Engineer: This site mixes exposed strand backbone, greasy side chains and acidic groups, so a binder has to satisfy hydrogen bonds, nonpolar surface and charge all at once. The target is a DUF7718 family protein from Dermabacteraceae, and the binder is a 63-residue minibinder.

Target: MTAKPKPEQYTPPPQAACTVETTLVDIGDHLQIEIVQHIYRGKVVRFAIMLYYDDGSERLAEVSRIDTCHGAVHRHRMREGIGDTGETDIIQYIHVDGTEWDVVNSMYDYALDQMFDHAHEYFRRWKQ

Starting binder: MKITQYINIREDDGIWYLRHLVIDADGNILDEEELEFDTKQDALDYAREALKDYPKLYAKLQQ

A model of the two together, with the target as the first chain:
């Protein structure tokens, strides 16, 4: 038997094969949630959920983000004045084993709940 | 295909309104609704549950 290759990193279906949906939710308190998702064959195969703060300037400040880049569902940490700190929390690895689309699809529901449940907490931590 | 959705939650005189607008890449309105809720949390709960279902719905509309 040959040595097994390393597991491949999850690559979602190409954008051209997907329906791309962008959703903007104004949740008040100067906070807005933006959702970008790629849907392939009835399943969410890639997503990014962003929390933005509008301080009255011309640009929205990114407060928090949960996305599926680099083969995992993870949350990116942002800080006021700094932006993306480079720190991430891995929530779920997306293993290429035949379940990857189901995992991403179910993790979309989880990430959505996390963002809606914790938006003000994410804002508070971002502002400190 | 690109779909854009807007969900706006606003309060007026103790009533929480949720407006949901769905448009295609050309700006055509595919769907629009406005709902009333007693609390902000009820509106937010509706929005999150609807957003779990809408991607599947609009993907089907392409067929």
């Amino acid at each position: 038997m040959t040595a097994k290759p390393k597991p491949e990193q999850y690559t979602p279906p190409p954008q051209a094969a997907c329906t791309v949906e962008t959703t903007l939710v104004d949740i008040g308190d100067h906070l807005q949630i933006e959702i970008v998702q790629h849907i392939y064959r009835g399943k969410v195969v890639r997503f990014a959920i962003m929390l933005y703060y509008d301080d009255g300037s011309e640009r929205l400040a990114e407060v928090s983000r949960i996305d599926t880049c680099h083969g995992a569902v993870h949350r990116h940490r942002m800080r006021e004045g700094i932006g993306d700190t480079g720190e991430t929390d891995i929530i779920q690895y997306i293993h290429v084993d035949g379940t990857e689309w189901d995992v991403v699809n179910s993790m979309y529901d989880y990430a959505l709940d996390q963002m809606f449940d914790h938006a003000h907490e994410y804002f508070r931590r971002w502002k400190q | 295909m690109k779909i854009t959705q807007y969900i706006n939650i606003r309060e007026d005189d103790g009533i929480w309104y949720l407006r949901h607008l769905v448009i295609d890449a050309d700006g055509n309105i595919l769907d629009e609704e406005e709902l009333e809720f007693d609390t902000k949390q009820d509106a937010l709960d509706y929005a999150r549950e609807a957003l779990k279902d809408y991607p599947k719905l609009y993907a089907k509309l392409q067929q």

Analyst: Every structure and outcome here comes from computation, with no assay behind it. At the start, the binder's first strand pairs with the target's strand from Val20 to Asp26, and its helix lies against target Asp109, Asp113 and Phe116. Each step edits the parent, the best binder so far.

Engineer: How would binding shift if the binder took on Lys40 to Tyr and Leu51 to Met, both in its helix?

Analyst: It would likely weaken, so the parent stays. Tyr40 keeps the hydrogen bond to target Ile27 but loses the salt bridge to Asp29. Met51 leaves target Phe116 for Ile35 and Leu112. Either loss could be responsible.

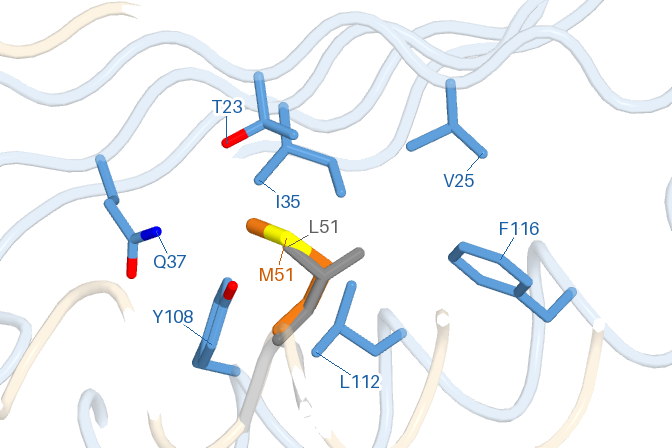
Leu51 to Met near target Thr23, Ile35, Leu112 and Phe116, with the old side chain gray, the new one orange and target residues blue. Dashes in these pictures mark polar contacts in a single prediction; the text goes by what most predictions agree on, which may be fewer bonds.

Engineer: Will the target be bound less tightly after Gln5 to Arg, Tyr54 to Val and Pro55 to Lys?

Analyst: No, more tightly, by prediction, and this becomes the parent. On the strand, Arg5 turns a hydrogen bond with target Glu21 into a salt bridge. In the helix, Lys55 trades proline's contact with target Gln37 for Val44, Asn105 and a salt bridge to Asp109, while Val54 only grazes Glu21. Pairing bases with acids plausibly helps, though the edits share the credit.

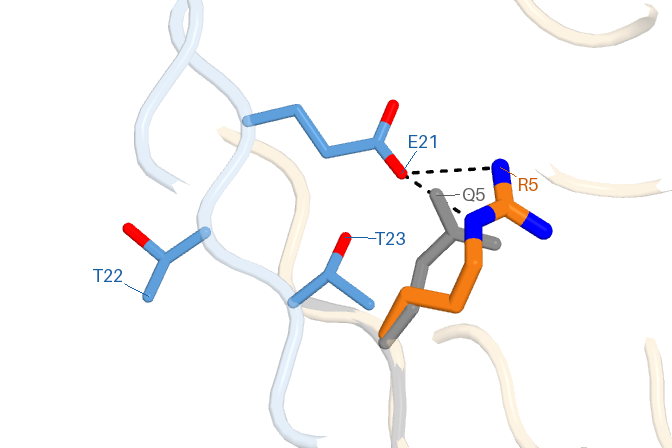
Gln5 to Arg beside target Glu21, Thr22 and Thr23.

Engineer: Do Arg19 to Phe and Glu34 to Val do anything to binding at all?

Analyst: Yes, they are predicted to strengthen it, and both carry forward. They sit on the binder's second and third strands without lasting target contact, so any effect is presumably indirect. Elsewhere, Met1 gains a backbone hydrogen bond to target Cys18, and Val54 settles against Glu21.

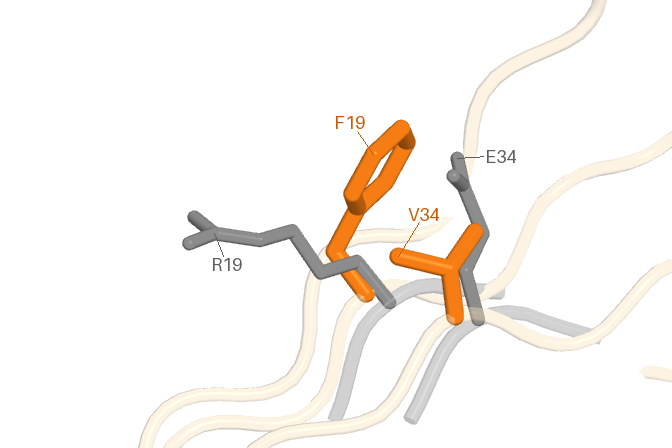
Arg19 to Phe and Glu34 to Val, with no target residue close enough to draw.

Engineer: What would Val54 to Thr and Gln62 to Ser do?

Analyst: Binding would likely weaken. The more polar Thr54 only brushes target Glu21, where valine packed. Ser62, in the terminal loop, is perhaps too short to keep glutamine's hydrogen bond to the backbone of target Arg41.

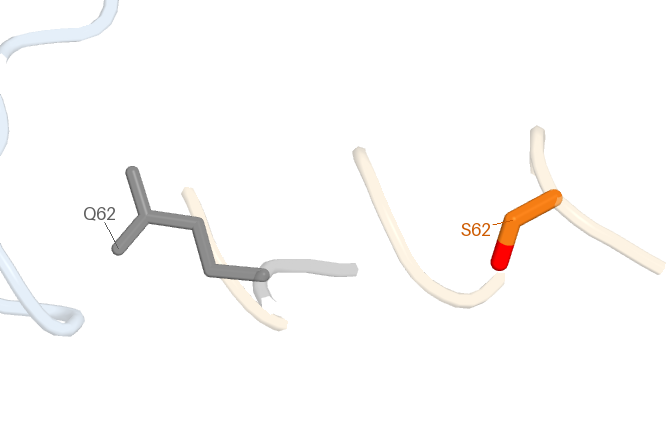
Gln62 to Ser, with the old binder laid onto the new pose and no target residue close enough to draw.

Engineer: Is the hold looser after Met1 to Arg and Arg5 to Tyr?

Analyst: Yes, far looser in the prediction. Arg1 loses the backbone bond to target Cys18. Tyr5 still hydrogen-bonds to target Glu21, but a neutral ring cannot replace the salt bridge.

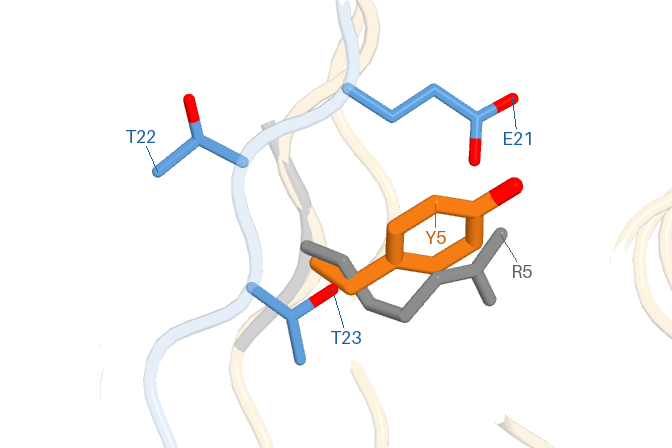
Arg5 to Tyr beside target Glu21, Thr22 and Thr23.

Engineer: Do Met1 to Ile and Ala59 to Lys matter?

Analyst: Yes, they are expected to weaken binding. Ile1 rests on target Thr19 but also drops the Cys18 bond, which may loosen the end of the strand pairing. In the helix, Ala59 hardly reaches target Gly42, and lysine finds no partner.

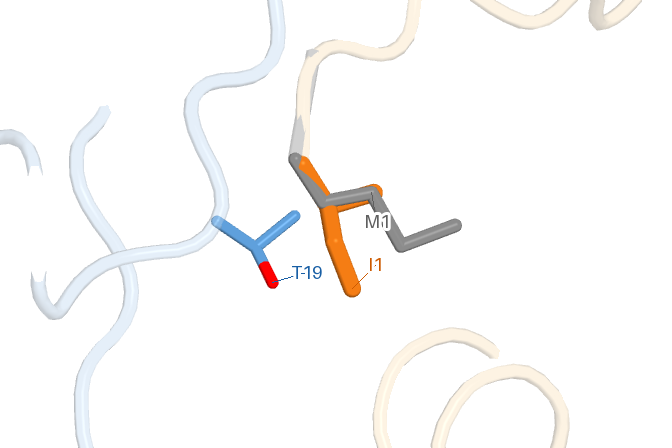
Met1 to Ile beside target Thr19.

Engineer: How would binding respond to Thr4 to Val, Arg5 to Tyr and Gln62 to Asp?

Analyst: It would probably weaken greatly. Position 4 only skims target Thr22 either way. Asp62 touches target Arg41 without the backbone bond, and Tyr5 lies against Glu21 with no polar link. A second large drop with Tyr5 suggests the charge matters, though other edits accompany it both times.

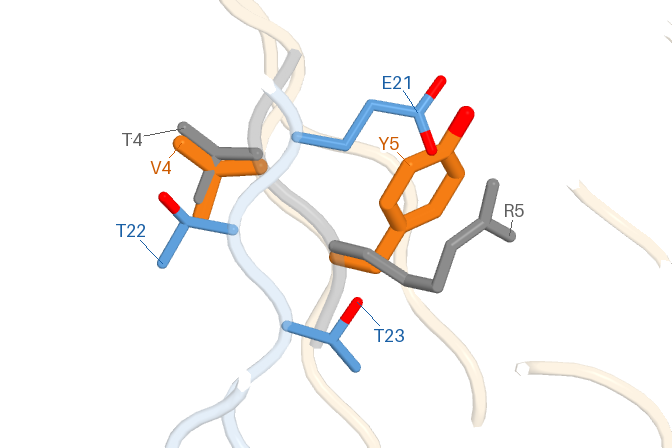
Arg5 to Tyr and Thr4 to Val near target Glu21, Thr22 and Thr23.

Engineer: Will binding be less tight after Arg48 to Tyr and Leu51 to Met?

Analyst: Yes, by prediction. Mid-helix, Arg48 forms salt bridges with target Asp113 and Asp117 while lying on Phe116. Tyrosine offers packing but neither bridge, and Met51 again lets go of Phe116.

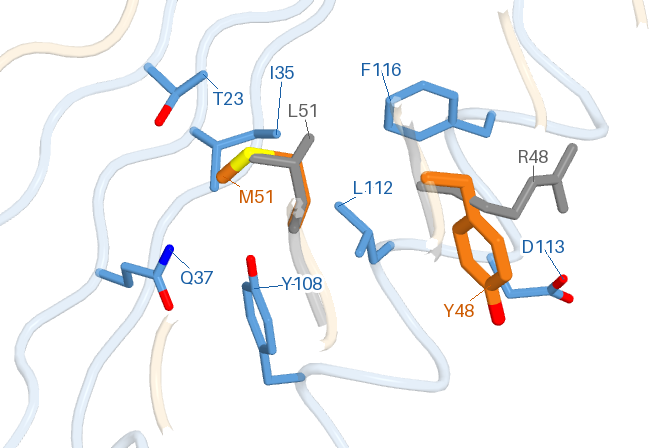
Leu51 to Met and Arg48 to Tyr near target Leu112, Asp113 and Phe116.

Engineer: Do Val34 to Glu, Val54 to Asn and Lys55 to Pro change anything?

Analyst: Yes, modelled binding weakens. Glu34 stays clear of the target, and Asn54 loses the packing on target Glu21. Lys55 reaches target Ile39, Gly42, Val44, Asn105 and Asp109, whereas the compact, uncharged proline keeps only Gly42.

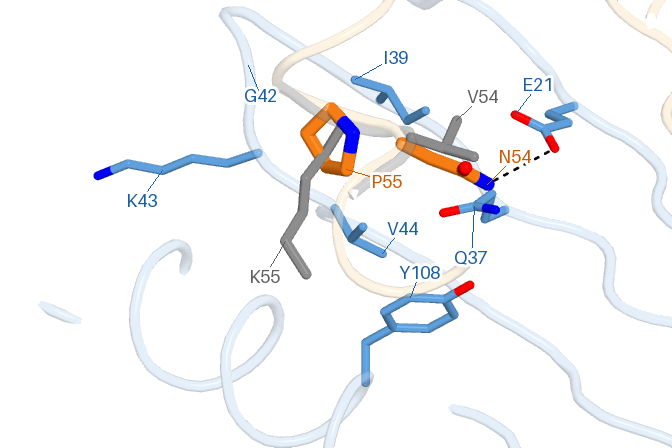
Lys55 to Pro and Val54 to Asn near target Glu21, Ile39, Gly42 and Val44.

Engineer: What would follow from Lys2 to Ile and Arg48 to Val?

Analyst: Binding would likely weaken. Position 2 has only a glancing contact with target Val20 in both forms. Val48 keeps target Phe116 but forfeits both salt bridges, which seems the likelier cause.

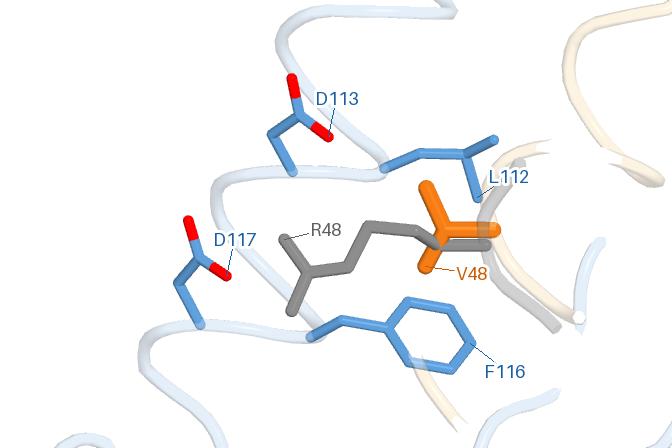
Arg48 to Val near target Asp113, Phe116 and Asp117.

Engineer: Is the target held less firmly after Met1 to Ile and Lys55 to Ile?

Analyst: Yes, the prediction is weaker. The bond from position 1 to target Cys18 goes again. Ile55 touches only target Gly42, so a branched nonpolar side chain apparently lacks the reach and polar tip that Asp109 suits.

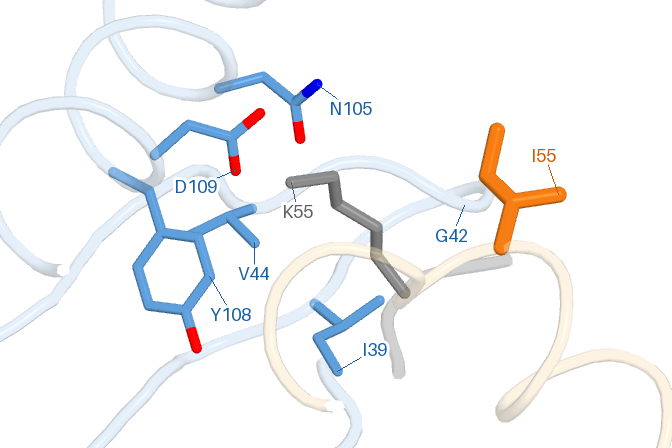
Lys55 to Ile near target Gly42, Val44, Asn105 and Asp109.

Engineer: Do Ile3 to His, Lys52 to Met and Lys55 to Tyr have any effect?

Analyst: Not really, the predicted result is about neutral, and the parent stays. His3 preserves the strand pairing and packing on target Glu21. Met52 gives up a salt bridge to target Asp113 but adds Leu112. Tyr55 covers most of lysine's patch, adds target Tyr108 and hydrogen-bonds to Asp109. Length with a hydrogen-bond donor may suffice there, though gains and losses could be cancelling.

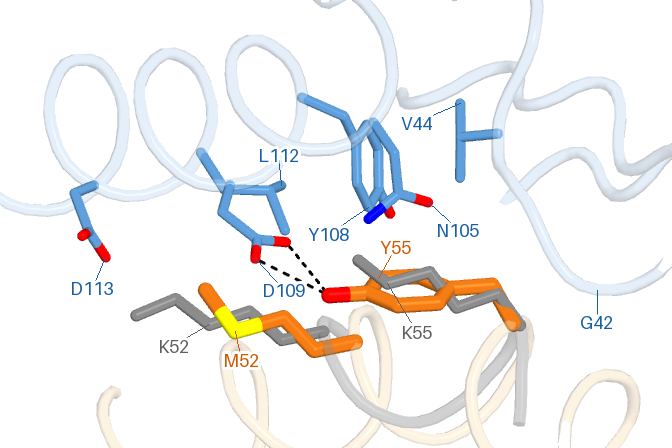
Lys55 to Tyr and Lys52 to Met near target Asn105, Tyr108, Asp109 and Leu112.

Engineer: How would binding shift with Lys2 to Ala and Lys55 to Glu?

Analyst: It would likely weaken. Position 2 remains peripheral. Glu55 loses lysine's hold and merely skims target Gly42 and Lys43, as might be expected of an acid facing Asp109.

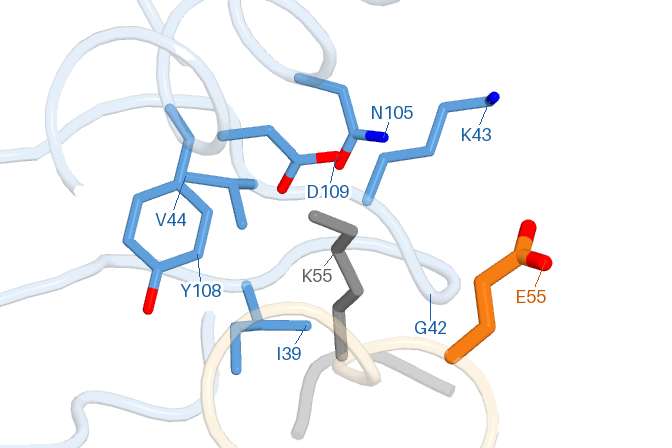
Lys55 to Glu near target Gly42, Lys43 and Asp109.

Engineer: Will the grip loosen after Thr4 to Ile, Ala47 to Gly and Arg48 to Trp?

Analyst: Yes, sharply in the prediction. Trp48 packs on the target's helix and hydrogen-bonds to Asp113, yet both salt bridges vanish. Gly47 loses a faint contact with target Phe116 and may destabilize the binder's helix. Ile4 changes little at the interface.

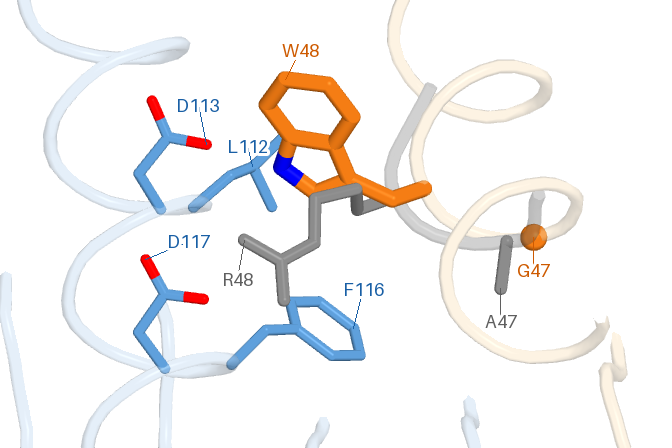
Arg48 to Trp and Ala47 to Gly near target Leu112, Asp113, Phe116 and Asp117.

Engineer: Do Tyr6 to Asn, Arg48 to Ile and Leu51 to Pro affect binding?

Analyst: Yes, they are predicted to weaken it greatly. Asn6 largely releases target Leu24, and Ile48 cannot form salt bridges. Pro51 abandons leucine's packing on target Thr23, Leu112 and Phe116, and proline may also kink the helix.

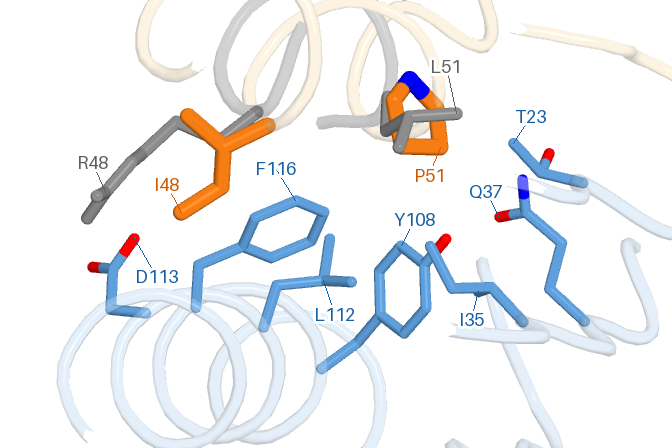
Leu51 to Pro and Arg48 to Ile near target Thr23, Leu112, Asp113 and Phe116.

Engineer: What would Ala47 to Val and Tyr58 to Phe do?

Analyst: Binding would probably weaken. Val47 gains packing on target Val25 and Phe116, but binder Leu44 loses Phe116, possibly through crowding. Without the hydroxyl, Phe58 in the helix cannot hydrogen-bond to target Glu21, and it keeps only Ile39.

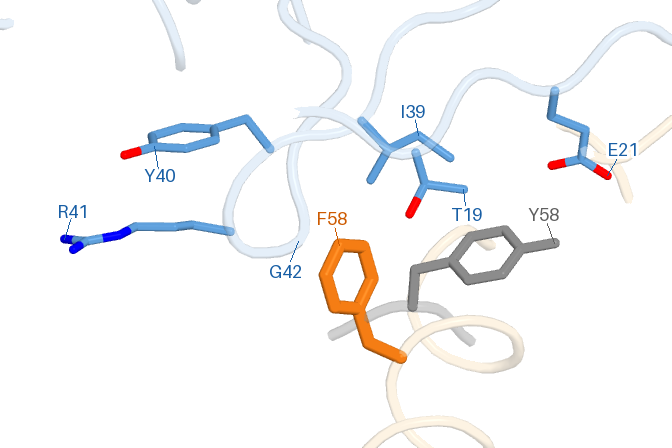
Tyr58 to Phe near target Thr19, Glu21 and Ile39.

Engineer: Is binding less tight after Ile9 to Val, Leu51 to Glu and Lys52 to Ile?

Analyst: Yes, much less, as modelled. Val9 keeps its backbone bond to target Asp26. Glu51 hydrogen-bonds to target Thr23 and Gln37, but brings a charge into a greasy spot near the like-charged Glu21 and loses Phe116. Ile52 trades target Asp109 and Asp113 for Leu112.

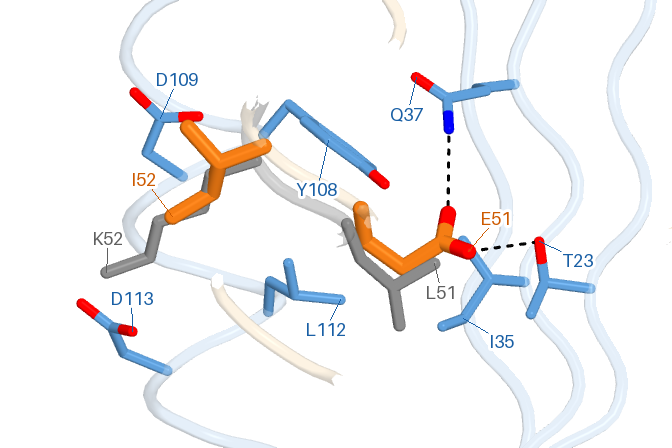
Leu51 to Glu and Lys52 to Ile near target Thr23, Gln37, Leu112 and Asp113.

Engineer: Do Arg5 to His, Arg48 to Tyr and Ala59 to Gln make a difference?

Analyst: Yes, predicted binding falls steeply. His5 keeps only a hydrogen bond to target Glu21, Tyr48 loses the bridges to Asp113 and Asp117, and Gln59 finds no partner. Binder Lys52 loses its bridge too, so depleted charge pairing is a likely cause.

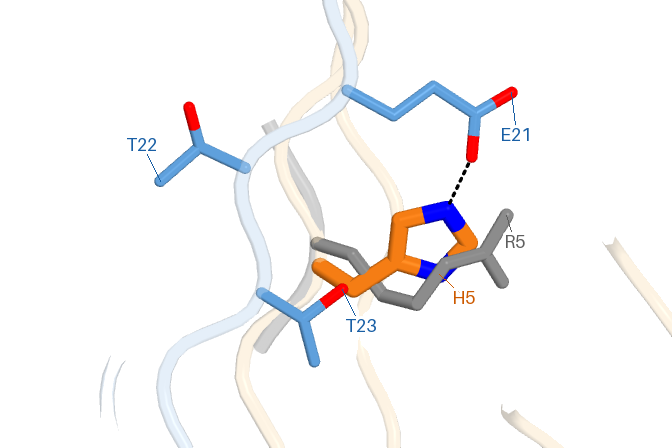
Arg5 to His beside target Glu21, Thr22 and Thr23.

Engineer: How would binding shift with Ile3 to Gln and Val54 to Tyr?

Analyst: It would probably weaken greatly. Gln3 keeps its backbone bonds but stops packing on target Glu21. Tyr54 still packs there, though its bulk may disturb binder Leu51 and Lys55, which each lose a contact. The contacts don't fully explain so large a drop.

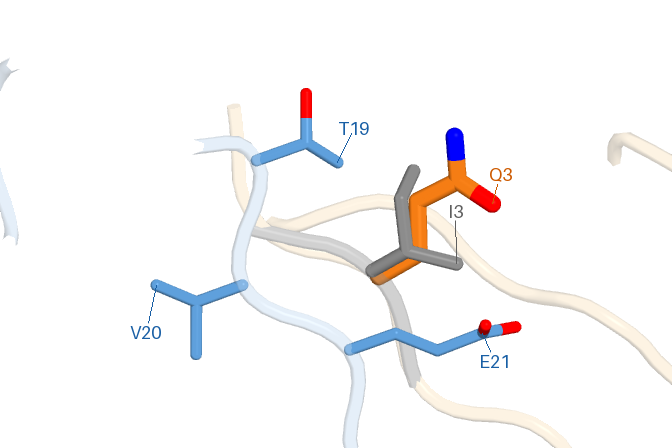
Ile3 to Gln near target Thr19, Val20 and Glu21.

Engineer: Which design comes out best overall?

Analyst: The parent from the third step, carrying Arg5, Phe19, Val34, Val54 and Lys55. Its interface is modelled with confidence, and it is predicted to bind far better than the start.

Final binder: MKITRYINIREDDGIWYLFHLVIDADGNILDEEVLEFDTKQDALDYAREALKDVKKLYAKLQQ

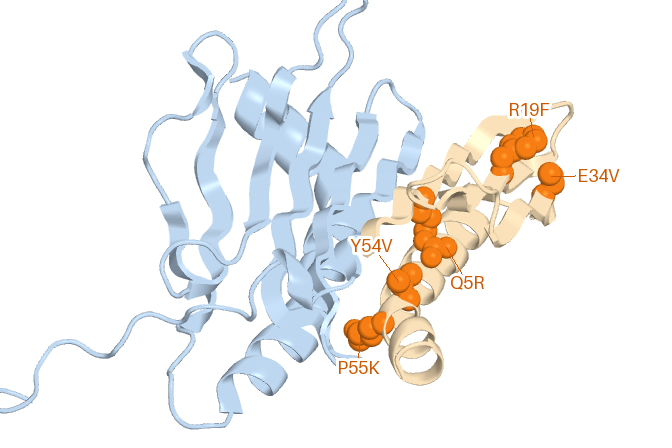
The whole final complex, with the target pale blue, the binder pale orange and side chains that differ from the start as orange spheres.

Engineer: So what does this target want from a binder?

Analyst: The predictions favor a strand, binder positions 1 to 9, paired with the target's backbone from Cys18 to Asp26, and a helix that meets acids with bases. That means Arg5 for target Glu21, Arg48 for Asp113 and Asp117, and lysines at 40 and 52 for Asp29 and Asp113. Position 55 suits a long side chain that can donate a hydrogen bond to target Asp109, such as lysine or perhaps tyrosine.

They also favor binder Leu44 and Leu51 against target Phe116, a compact nonpolar Val54 and the Tyr58 hydroxyl at Glu21, and Gln62 reaching the Arg41 backbone. Phe19 and Val34 seem to help from outside the interface.

They argue against swapping either key arginine for an uncharged residue, even one that packs well, against acids or proline at 51 and 55, and against edits that loosen the strand's first residue. Since the edits always come in groups, these preferences remain inferences.